The target was an ArnR1-like winged helix-turn-helix domain-containing protein from Thermoproteaceae. Its modelled site lay mostly on helices and extended onto neighbouring strands and loops.

Target sequence: MARKRRSRLEIVVDILNVLSRGCKKPTHIAAEANLAYDRMAKIIEELVDRGLVSIHNGEFCITPQGLKMLEAYRQWRRFLDAMGL

Starting antibody Fv: VH: QVQLQQSGPRLVRPSQTLSLTCAISGDSISSSGAGWSWIRQSPSRGLEWLGRTYPRSPGGNDYAVSVKSRITVNPDTSRNQFTLQLNSVTPEDTALYYCARKGRDDDGEYTNAFGYWGQGTLVTVSS VL: QSALTQPASVSGSPGQSITISCTGTSSNIGGRGTVNWYQQHPDKAPKVLLYEVNKRPSGVSSRFSGSKSGNTASLTISGLQAEDQADYHCSSYGDNFRYVFGGGTKLTVL

Modelled complex:
Amino acid sequence: MARKRRSRLEIVVDILNVLSRGCKKPTHIAAEANLAYDRMAKIIEELVDRGLVSIHNGEFCITPQGLKMLEAYRQWRRFLDAMGL
Amino acid sequence: QVQLQQSGPRLVRPSQTLSLTCAISGDSISSSGAGWSWIRQSPSRGLEWLGRTYPRSPGGNDYAVSVKSRITVNPDTSRNQFTLQLNSVTPEDTALYYCARKGRDDDGEYTNAFGYWGQGTLVTVSS
Amino acid sequence: QSALTQPASVSGSPGQSITISCTGTSSNIGGRGTVNWYQQHPDKAPKVLLYEVNKRPSGVSSRFSGSKSGNTASLTISGLQAEDQADYHCSSYGDNFRYVFGGGTKLTVL
Repeated sequence: MARKRRSRLEIVVDILNVLSRGCKKPTHIAAEANLAYDRMAKIIEELVDRGLVSIHNGEFCITPQGLKMLEAYRQWRRFLDAMGL
Repeated sequence: QVQLQQSGPRLVRPSQTLSLTCAISGDSISSSGAGWSWIRQSPSRGLEWLGRTYPRSPGGNDYAVSVKSRITVNPDTSRNQFTLQLNSVTPEDTALYYCARKGRDDDGEYTNAFGYWGQGTLVTVSS
Repeated sequence: QSALTQPASVSGSPGQSITISCTGTSSNIGGRGTVNWYQQHPDKAPKVLLYEVNKRPSGVSSRFSGSKSGNTASLTISGLQAEDQADYHCSSYGDNFRYVFGGGTKLTVL
């Protein structure tokens, strides 16, 4: 049985989950989200552009808007899990 | 095709605020995911990145340490433009100023190199 | 003073290969930062030659190549031509999402 790859949305959520526990340096984000560093760096700059993540003293922090997106995804995920999806 | 067109005064007196505008055509300032930057060039310092704005998240703006206390870069989405304001200028701020944005590769992904540049505005800071 | 060090000038004859160095630190070129190279002719804005160390945009000659080792990146121009006479700038875009540039190198084609 082939292993399912994460969608881009799932990867974004993994990054936001990591940052929901505190501000982190880029290398820690890549490791904790199981991402190649270069891929993480490109995605996180987009998250900064969209206001989901902020930069402070070389660390990345989740914003209130990022937390709101993360919670919306958690609610949607729970619904899908209940339906066997 | 994306084009960047600059405007603003070419002479500014010391202690005043340098203000430049970059108008964008061929794309919306809000559709970019890569930020919009100001870069200057002088004989003594070469090219120098000053800062950038993210139009959808101005709180994510970032500035070079050397100018951080004096610089503001703001989007103006209604006019499809962004601005540079540099306060308290001295003759050392005399430079050729460019606005710029990241280019895209053949797959349509942003590169980390500046592929689009304004025409440049030579600003002289002098009494 | 530039964050990255380039030679102020380099010269070569048509047909030769030349290399322009760009030296930084472990916090930029020597780290996870990417390296870009720009060509700038007089009275023109810089134009991208290479991005991500060694990648060429469409329309850039294969005579331009790049490499990185430790804290030093290199631009190599093979088969030097008269139109290669220009200023060359390196930059690094690091994990702090800030750009630093070299001081620039004037290439003279003899």

All structures and binding outcomes here were computed, and none was measured. Binder residues are marked HC (heavy chain) or LC (light chain), unmarked residues are the target's, and numbering is sequential along each chain.

At the start, HC Tyr54, HC Lys102 and LC Tyr93 made polar contacts with Glu45, LC Glu52 paired with Lys42, and LC Phe97 lay against Ala41, Ile44 and Phe60.

## Round 1: HC G33K

Once HC G33K was made, the predicted interaction stayed about as in the parent sequence. Where glycine had only grazed the target, lysine rested on Asp49 and made a backbone hydrogen bond to it. Its positive charge also approached Arg50, which may have cancelled any benefit. The change was not kept.

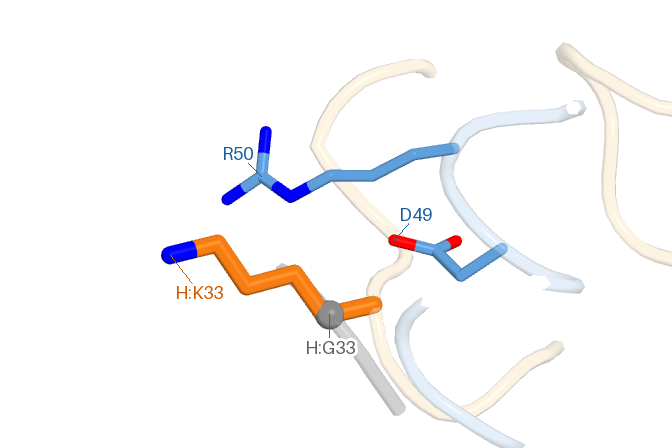
HC G33K beside Asp49 and Arg50, with the old side chain gray, the new one orange and target residues blue. The close-ups each come from a single predicted structure, whose polar contacts are dashed; some don't hold up in repeat predictions, and the text doesn't count them.

## Round 2: HC N112F + LC R32H

The HC N112F + LC R32H variant was predicted to engage the target more strongly. HC Asn112 had only brushed Glu45, whereas phenylalanine covered Asp38, Ala41 and Lys42, plausibly burying more helix surface. LC His32 kept arginine's contact with Tyr37 and added Thr27. Neither change was isolated, and both entered the parent sequence.

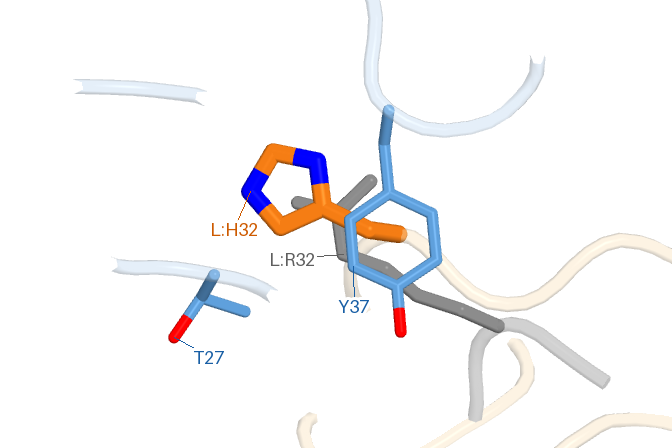
LC R32H with Thr27 and Tyr37.

## Round 3: HC R52N + HC S57I

According to the model, HC R52N + HC S57I sharply decreased binding. HC Ser57 had hydrogen-bonded to the Val48 backbone and leaned on Asp49, while HC Arg52 had scarcely reached Ile55. Isoleucine lacks serine's hydroxyl, but the variant could not be placed reliably, so the cause remained uncertain. Both changes were dropped.

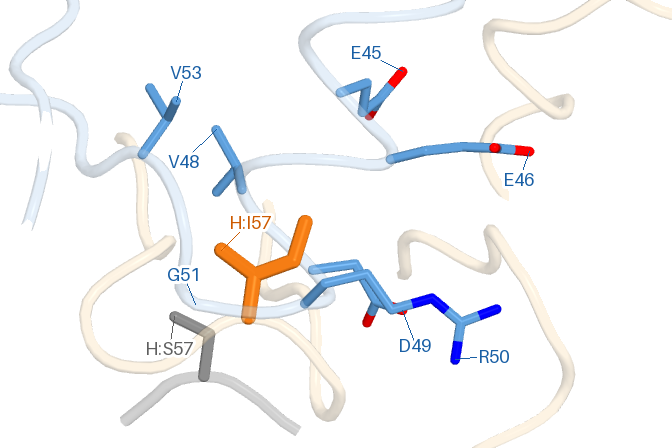
HC S57I overlaid on the parent's pose, near Val48 and Asp49.

## Round 4: HC G35A + HC R56Y

For HC G35A + HC R56Y, computed affinity was lower than for the parent sequence, which was retained. Tyrosine gave up HC Arg56's salt bridge to Asp49 for a glancing contact, and alanine lost glycine's faint contact with Glu45. The missing charge pair may have mattered, though the added methyl group could also have contributed.

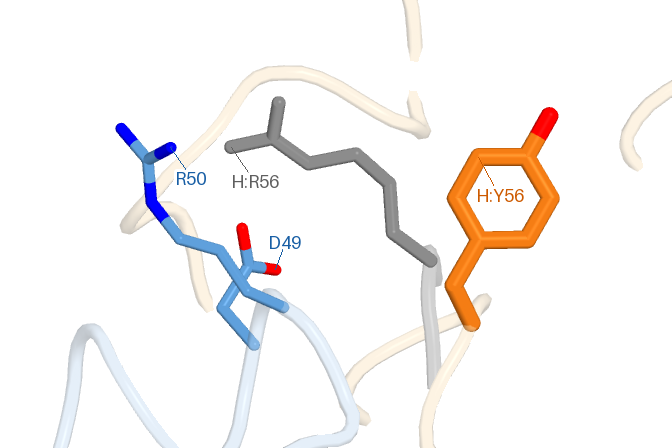
HC R56Y with Asp49 and Arg50.

## Round 5: HC Y54R + HC S57K

Predicted binding deteriorated after HC Y54R + HC S57K, and neither was kept. Arginine replaced tyrosine's hydrogen bond to Glu45 with salt bridges to Glu45 and Asp49, but HC Lys102 and HC Arg56 lost theirs. Lysine lay along Val48, Asp49 and Ser54 without serine's hydrogen bond. The added positive charge seemingly competed for acids that already had partners.

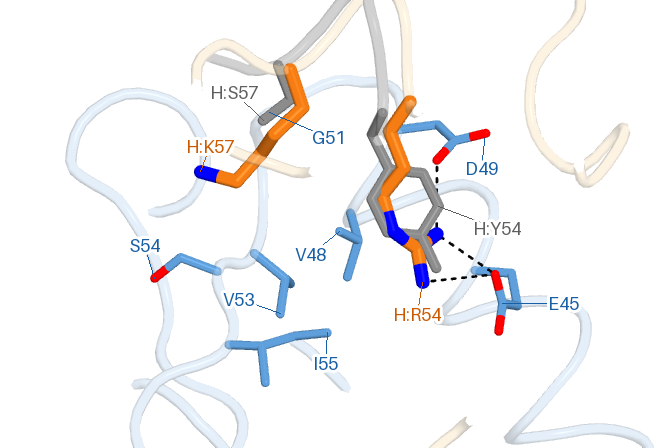
HC Y54R + HC S57K with Glu45, Val48, Asp49 and Ser54.

## Round 6: LC T34V

With LC T34V in place, the modelled interaction was essentially preserved. Threonine had hardly met Asp38, and the similarly sized valine made no lasting contact, suggesting that the hydroxyl contributed little. The parent sequence stood.

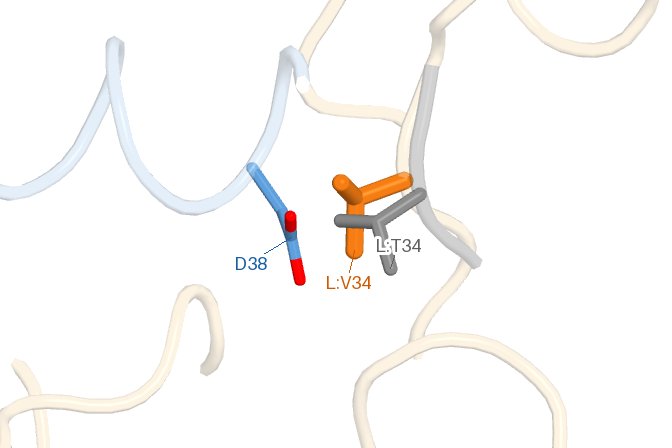
LC T34V beside Asp38.

## Round 7: HC Y110I

The HC Y110I variant's predicted engagement intensified, and it became the parent sequence. Tyrosine had only skimmed Lys42, while isoleucine settled against Glu45 and Glu46. LC Tyr93 also regained a hydrogen bond to Glu45 that had lapsed in round 2. The smaller, branched side chain probably fitted this helix more closely.

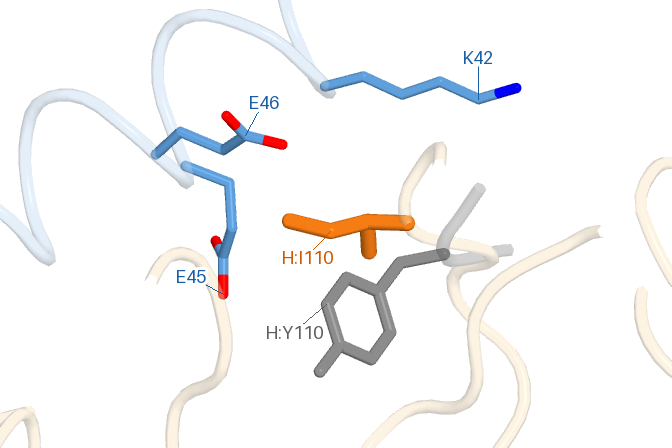
HC Y110I with Lys42, Glu45 and Glu46.

## Round 8: LC G33N + LC Y93F

In the model, LC G33N + LC Y93F increased binding, and both were carried forward. LC Asn33 made a backbone hydrogen bond to Asp38, where glycine had made no stable contact. Lacking the hydroxyl, LC Phe93 exchanged the bond to Glu45 for packing against Tyr37 and Ala41. Elsewhere, HC Tyr54 and HC Asp62 reached Ile55, while HC Ile110 no longer rested on Glu45. Either change could have driven the gain.

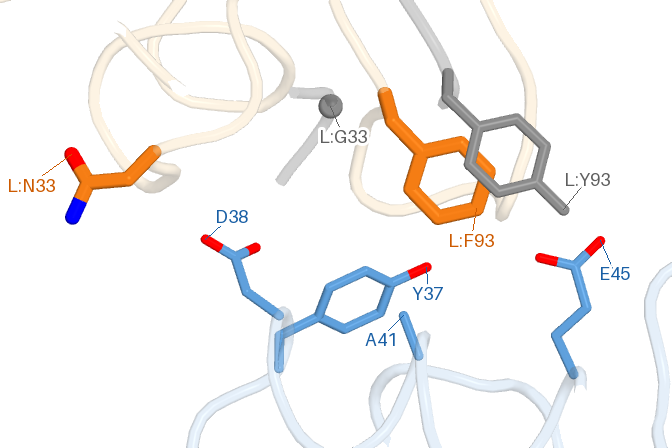
LC G33N + LC Y93F with Tyr37, Asp38, Ala41 and Glu45.

## Round 9: HC S30N + LC D95S

Expected affinity for HC S30N + LC D95S was similar to that of the parent sequence, which stayed in place. HC position 30 remained at the fringe of Asp49. LC Ser95 lost aspartate's contact with Thr27 but kept the backbone hydrogen bond to Tyr37, which apparently did not need an acidic side chain.

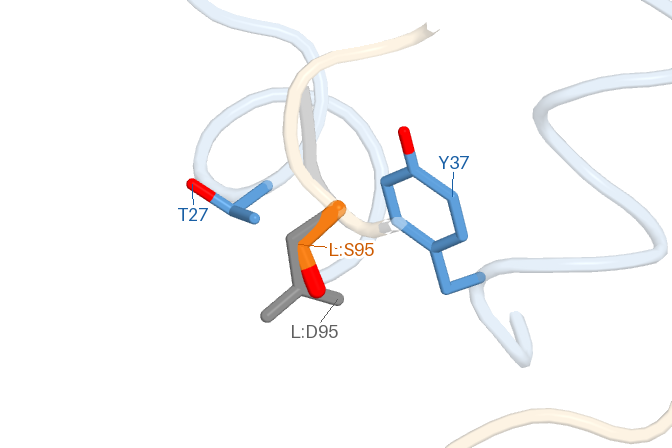
LC D95S with Thr27 and Tyr37.

## Round 10: LC H32R + LC N96V

Once LC H32R + LC N96V was introduced, the predicted interaction weakened, and the pair was discarded. LC His32 had by now contacted both Tyr37 and Asp38, hydrogen-bonding to the latter, but arginine retained only Tyr37. LC position 96 was marginal with either residue, although neighbouring LC Phe97 lost its backbone bond to Tyr37. Either lost bond could have contributed.

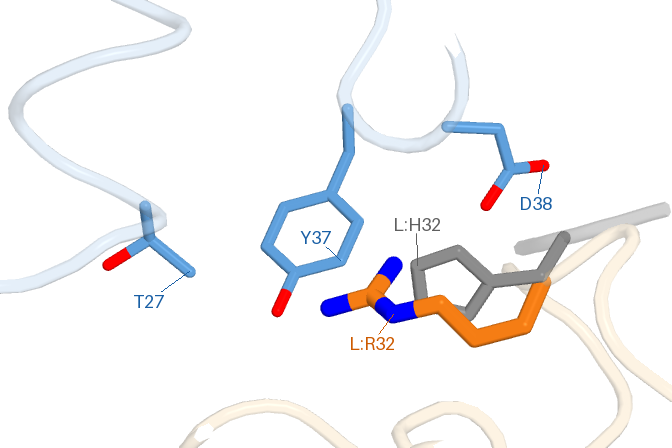
LC H32R with Thr27, Tyr37 and Asp38.

## Round 11: HC R56H

According to the model, HC R56H left binding largely unaffected and was not adopted. Arginine now lay against Asp49 without its earlier salt bridge, close to the like-charged Arg50. Histidine touched both residues and avoided that repulsion, to no evident advantage.

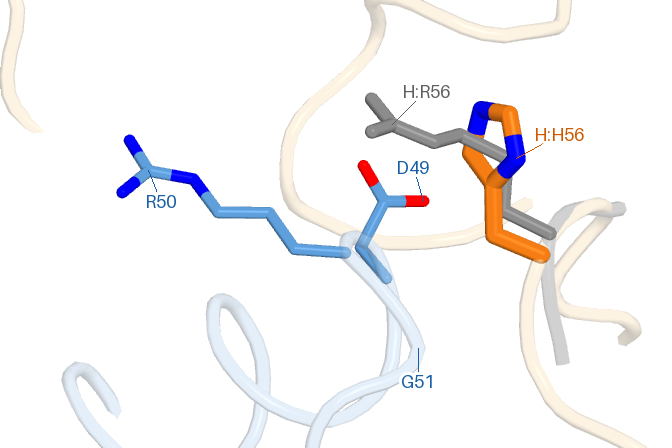
HC R56H with Asp49, Arg50 and Gly51.

## Round 12: HC N61D + HC F112E

Computed affinity for HC N61D + HC F112E was far lower, so the parent sequence remained. Glutamate lost phenylalanine's packing across Asp38, Ala41 and Lys42 and put a negative charge near Glu45. HC position 61 stayed peripheral, near Ile55. Lost packing and repulsion at HC position 112 seemed the likelier explanation, though the changes were not separated.

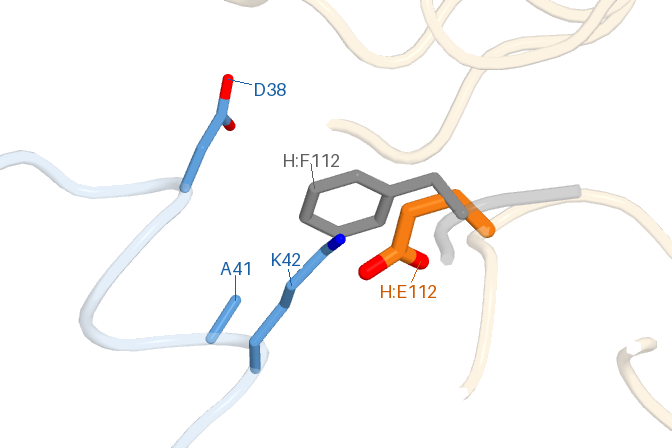
HC F112E with Asp38, Ala41 and Lys42.

## Round 13: HC F112Q + LC N33R

Modelled binding declined after HC F112Q + LC N33R, and both were set aside. Glutamine hydrogen-bonded to Glu45 but lacked the ring's contacts. LC Arg33 leaned on Tyr37 and lost the backbone bond to Asp38. Together with round 12, this suggested that polar side chains were poor substitutes for HC Phe112.

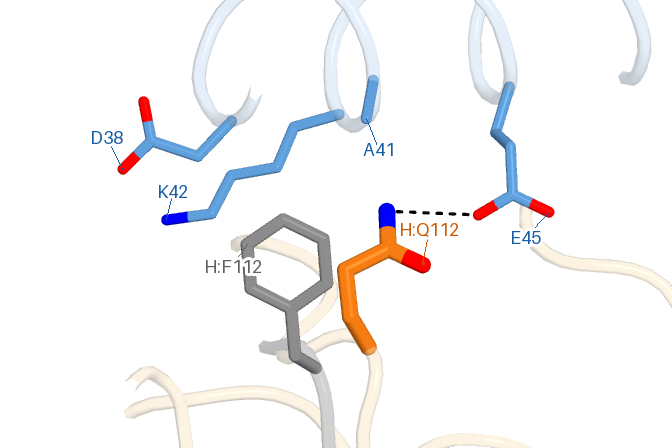
HC F112Q with Asp38, Ala41, Lys42 and Glu45.

## Round 14: HC G59A + LC H32N

Making HC G59A + LC H32N undermined the predicted interaction, and neither was retained. LC Asn32, like arginine before it, kept Tyr37 but lost Asp38. HC Ala59 lost glycine's light contacts with Ile55 and His56, while HC Tyr54 left Ile55 and HC Ser57 left Val48. A shift in that HC loop may therefore have shared the blame.

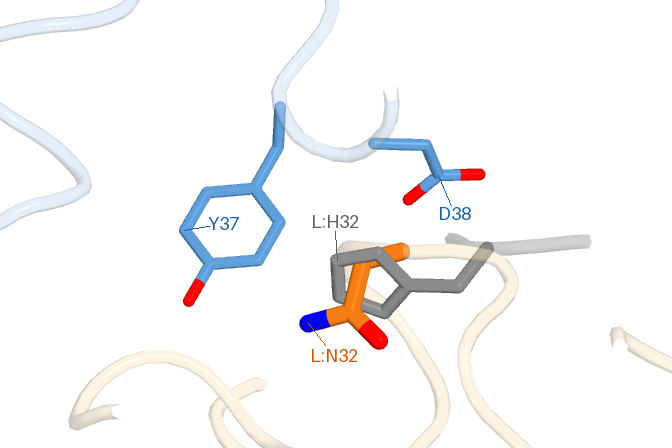
LC H32N with Tyr37 and Asp38.

## Round 15: HC T111I + LC T34G

The HC T111I + LC T34G variant's predicted engagement faded, leaving the parent sequence unchanged. Isoleucine lost threonine's slight contact with Lys42, and LC position 34 still only grazed Asp38, so direct contacts explained little. LC His32 and LC Phe97 lost their hydrogen bonds to Asp38 and Tyr37, respectively, hinting at altered loop shape.

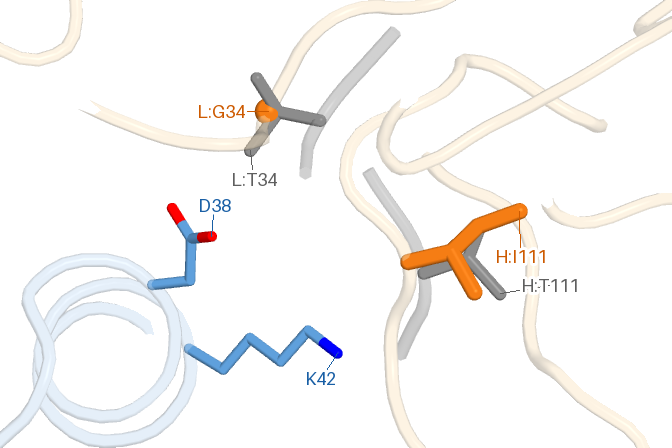
HC T111I + LC T34G with Asp38 and Lys42.

## The best design and what the target favored

The best design carried HC Y110I + HC N112F + LC R32H + LC G33N + LC Y93F. It was predicted to bind far better than the start, with a confidently modelled interface.

Final sequence: VH: QVQLQQSGPRLVRPSQTLSLTCAISGDSISSSGAGWSWIRQSPSRGLEWLGRTYPRSPGGNDYAVSVKSRITVNPDTSRNQFTLQLNSVTPEDTALYYCARKGRDDDGEITFAFGYWGQGTLVTVSS VL: QSALTQPASVSGSPGQSITISCTGTSSNIGGHNTVNWYQQHPDKAPKVLLYEVNKRPSGVSSRFSGSKSGNTASLTISGLQAEDQADYHCSSFGDNFRYVFGGGTKLTVL

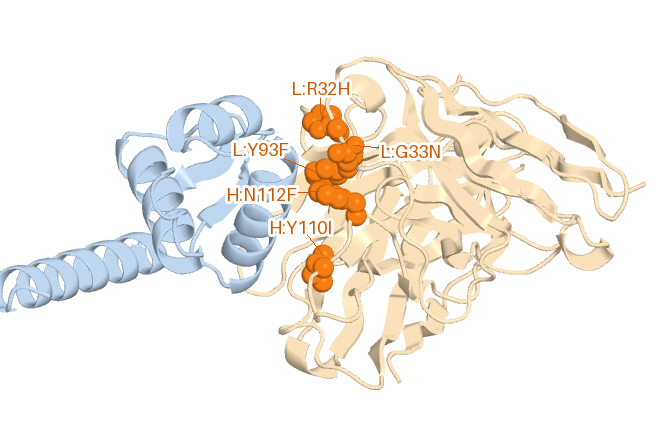
The final complex, with the target pale blue, the binder pale orange and side chains differing from the start as orange spheres.

The predictions favored aromatic rings along the helix from Tyr37 to Asp49: HC Phe112, LC Phe93 and LC Phe97 around Ala41, and HC Tyr54 over Glu45, Val48 and Asp49. They also favored hydrogen bonds to Asp38 from LC His32 and LC Asn33, and backbone bonds to Tyr37. HC Lys102 and LC Glu52 supplied the opposite charges for Glu45 and Lys42. Isoleucine at HC position 110 was the only gain traced to a single change, while LC Val34 and HC His56 were each tolerated.

On the evidence of paired changes, the predictions favored avoiding polar or especially acidic residues at HC position 112, arginine or asparagine at LC position 32, and glycine at LC position 34. Near Val48 and Ile55, they favored keeping HC Tyr54 and the small HC Ser57 and HC Gly59 over adding bulk or positive charge.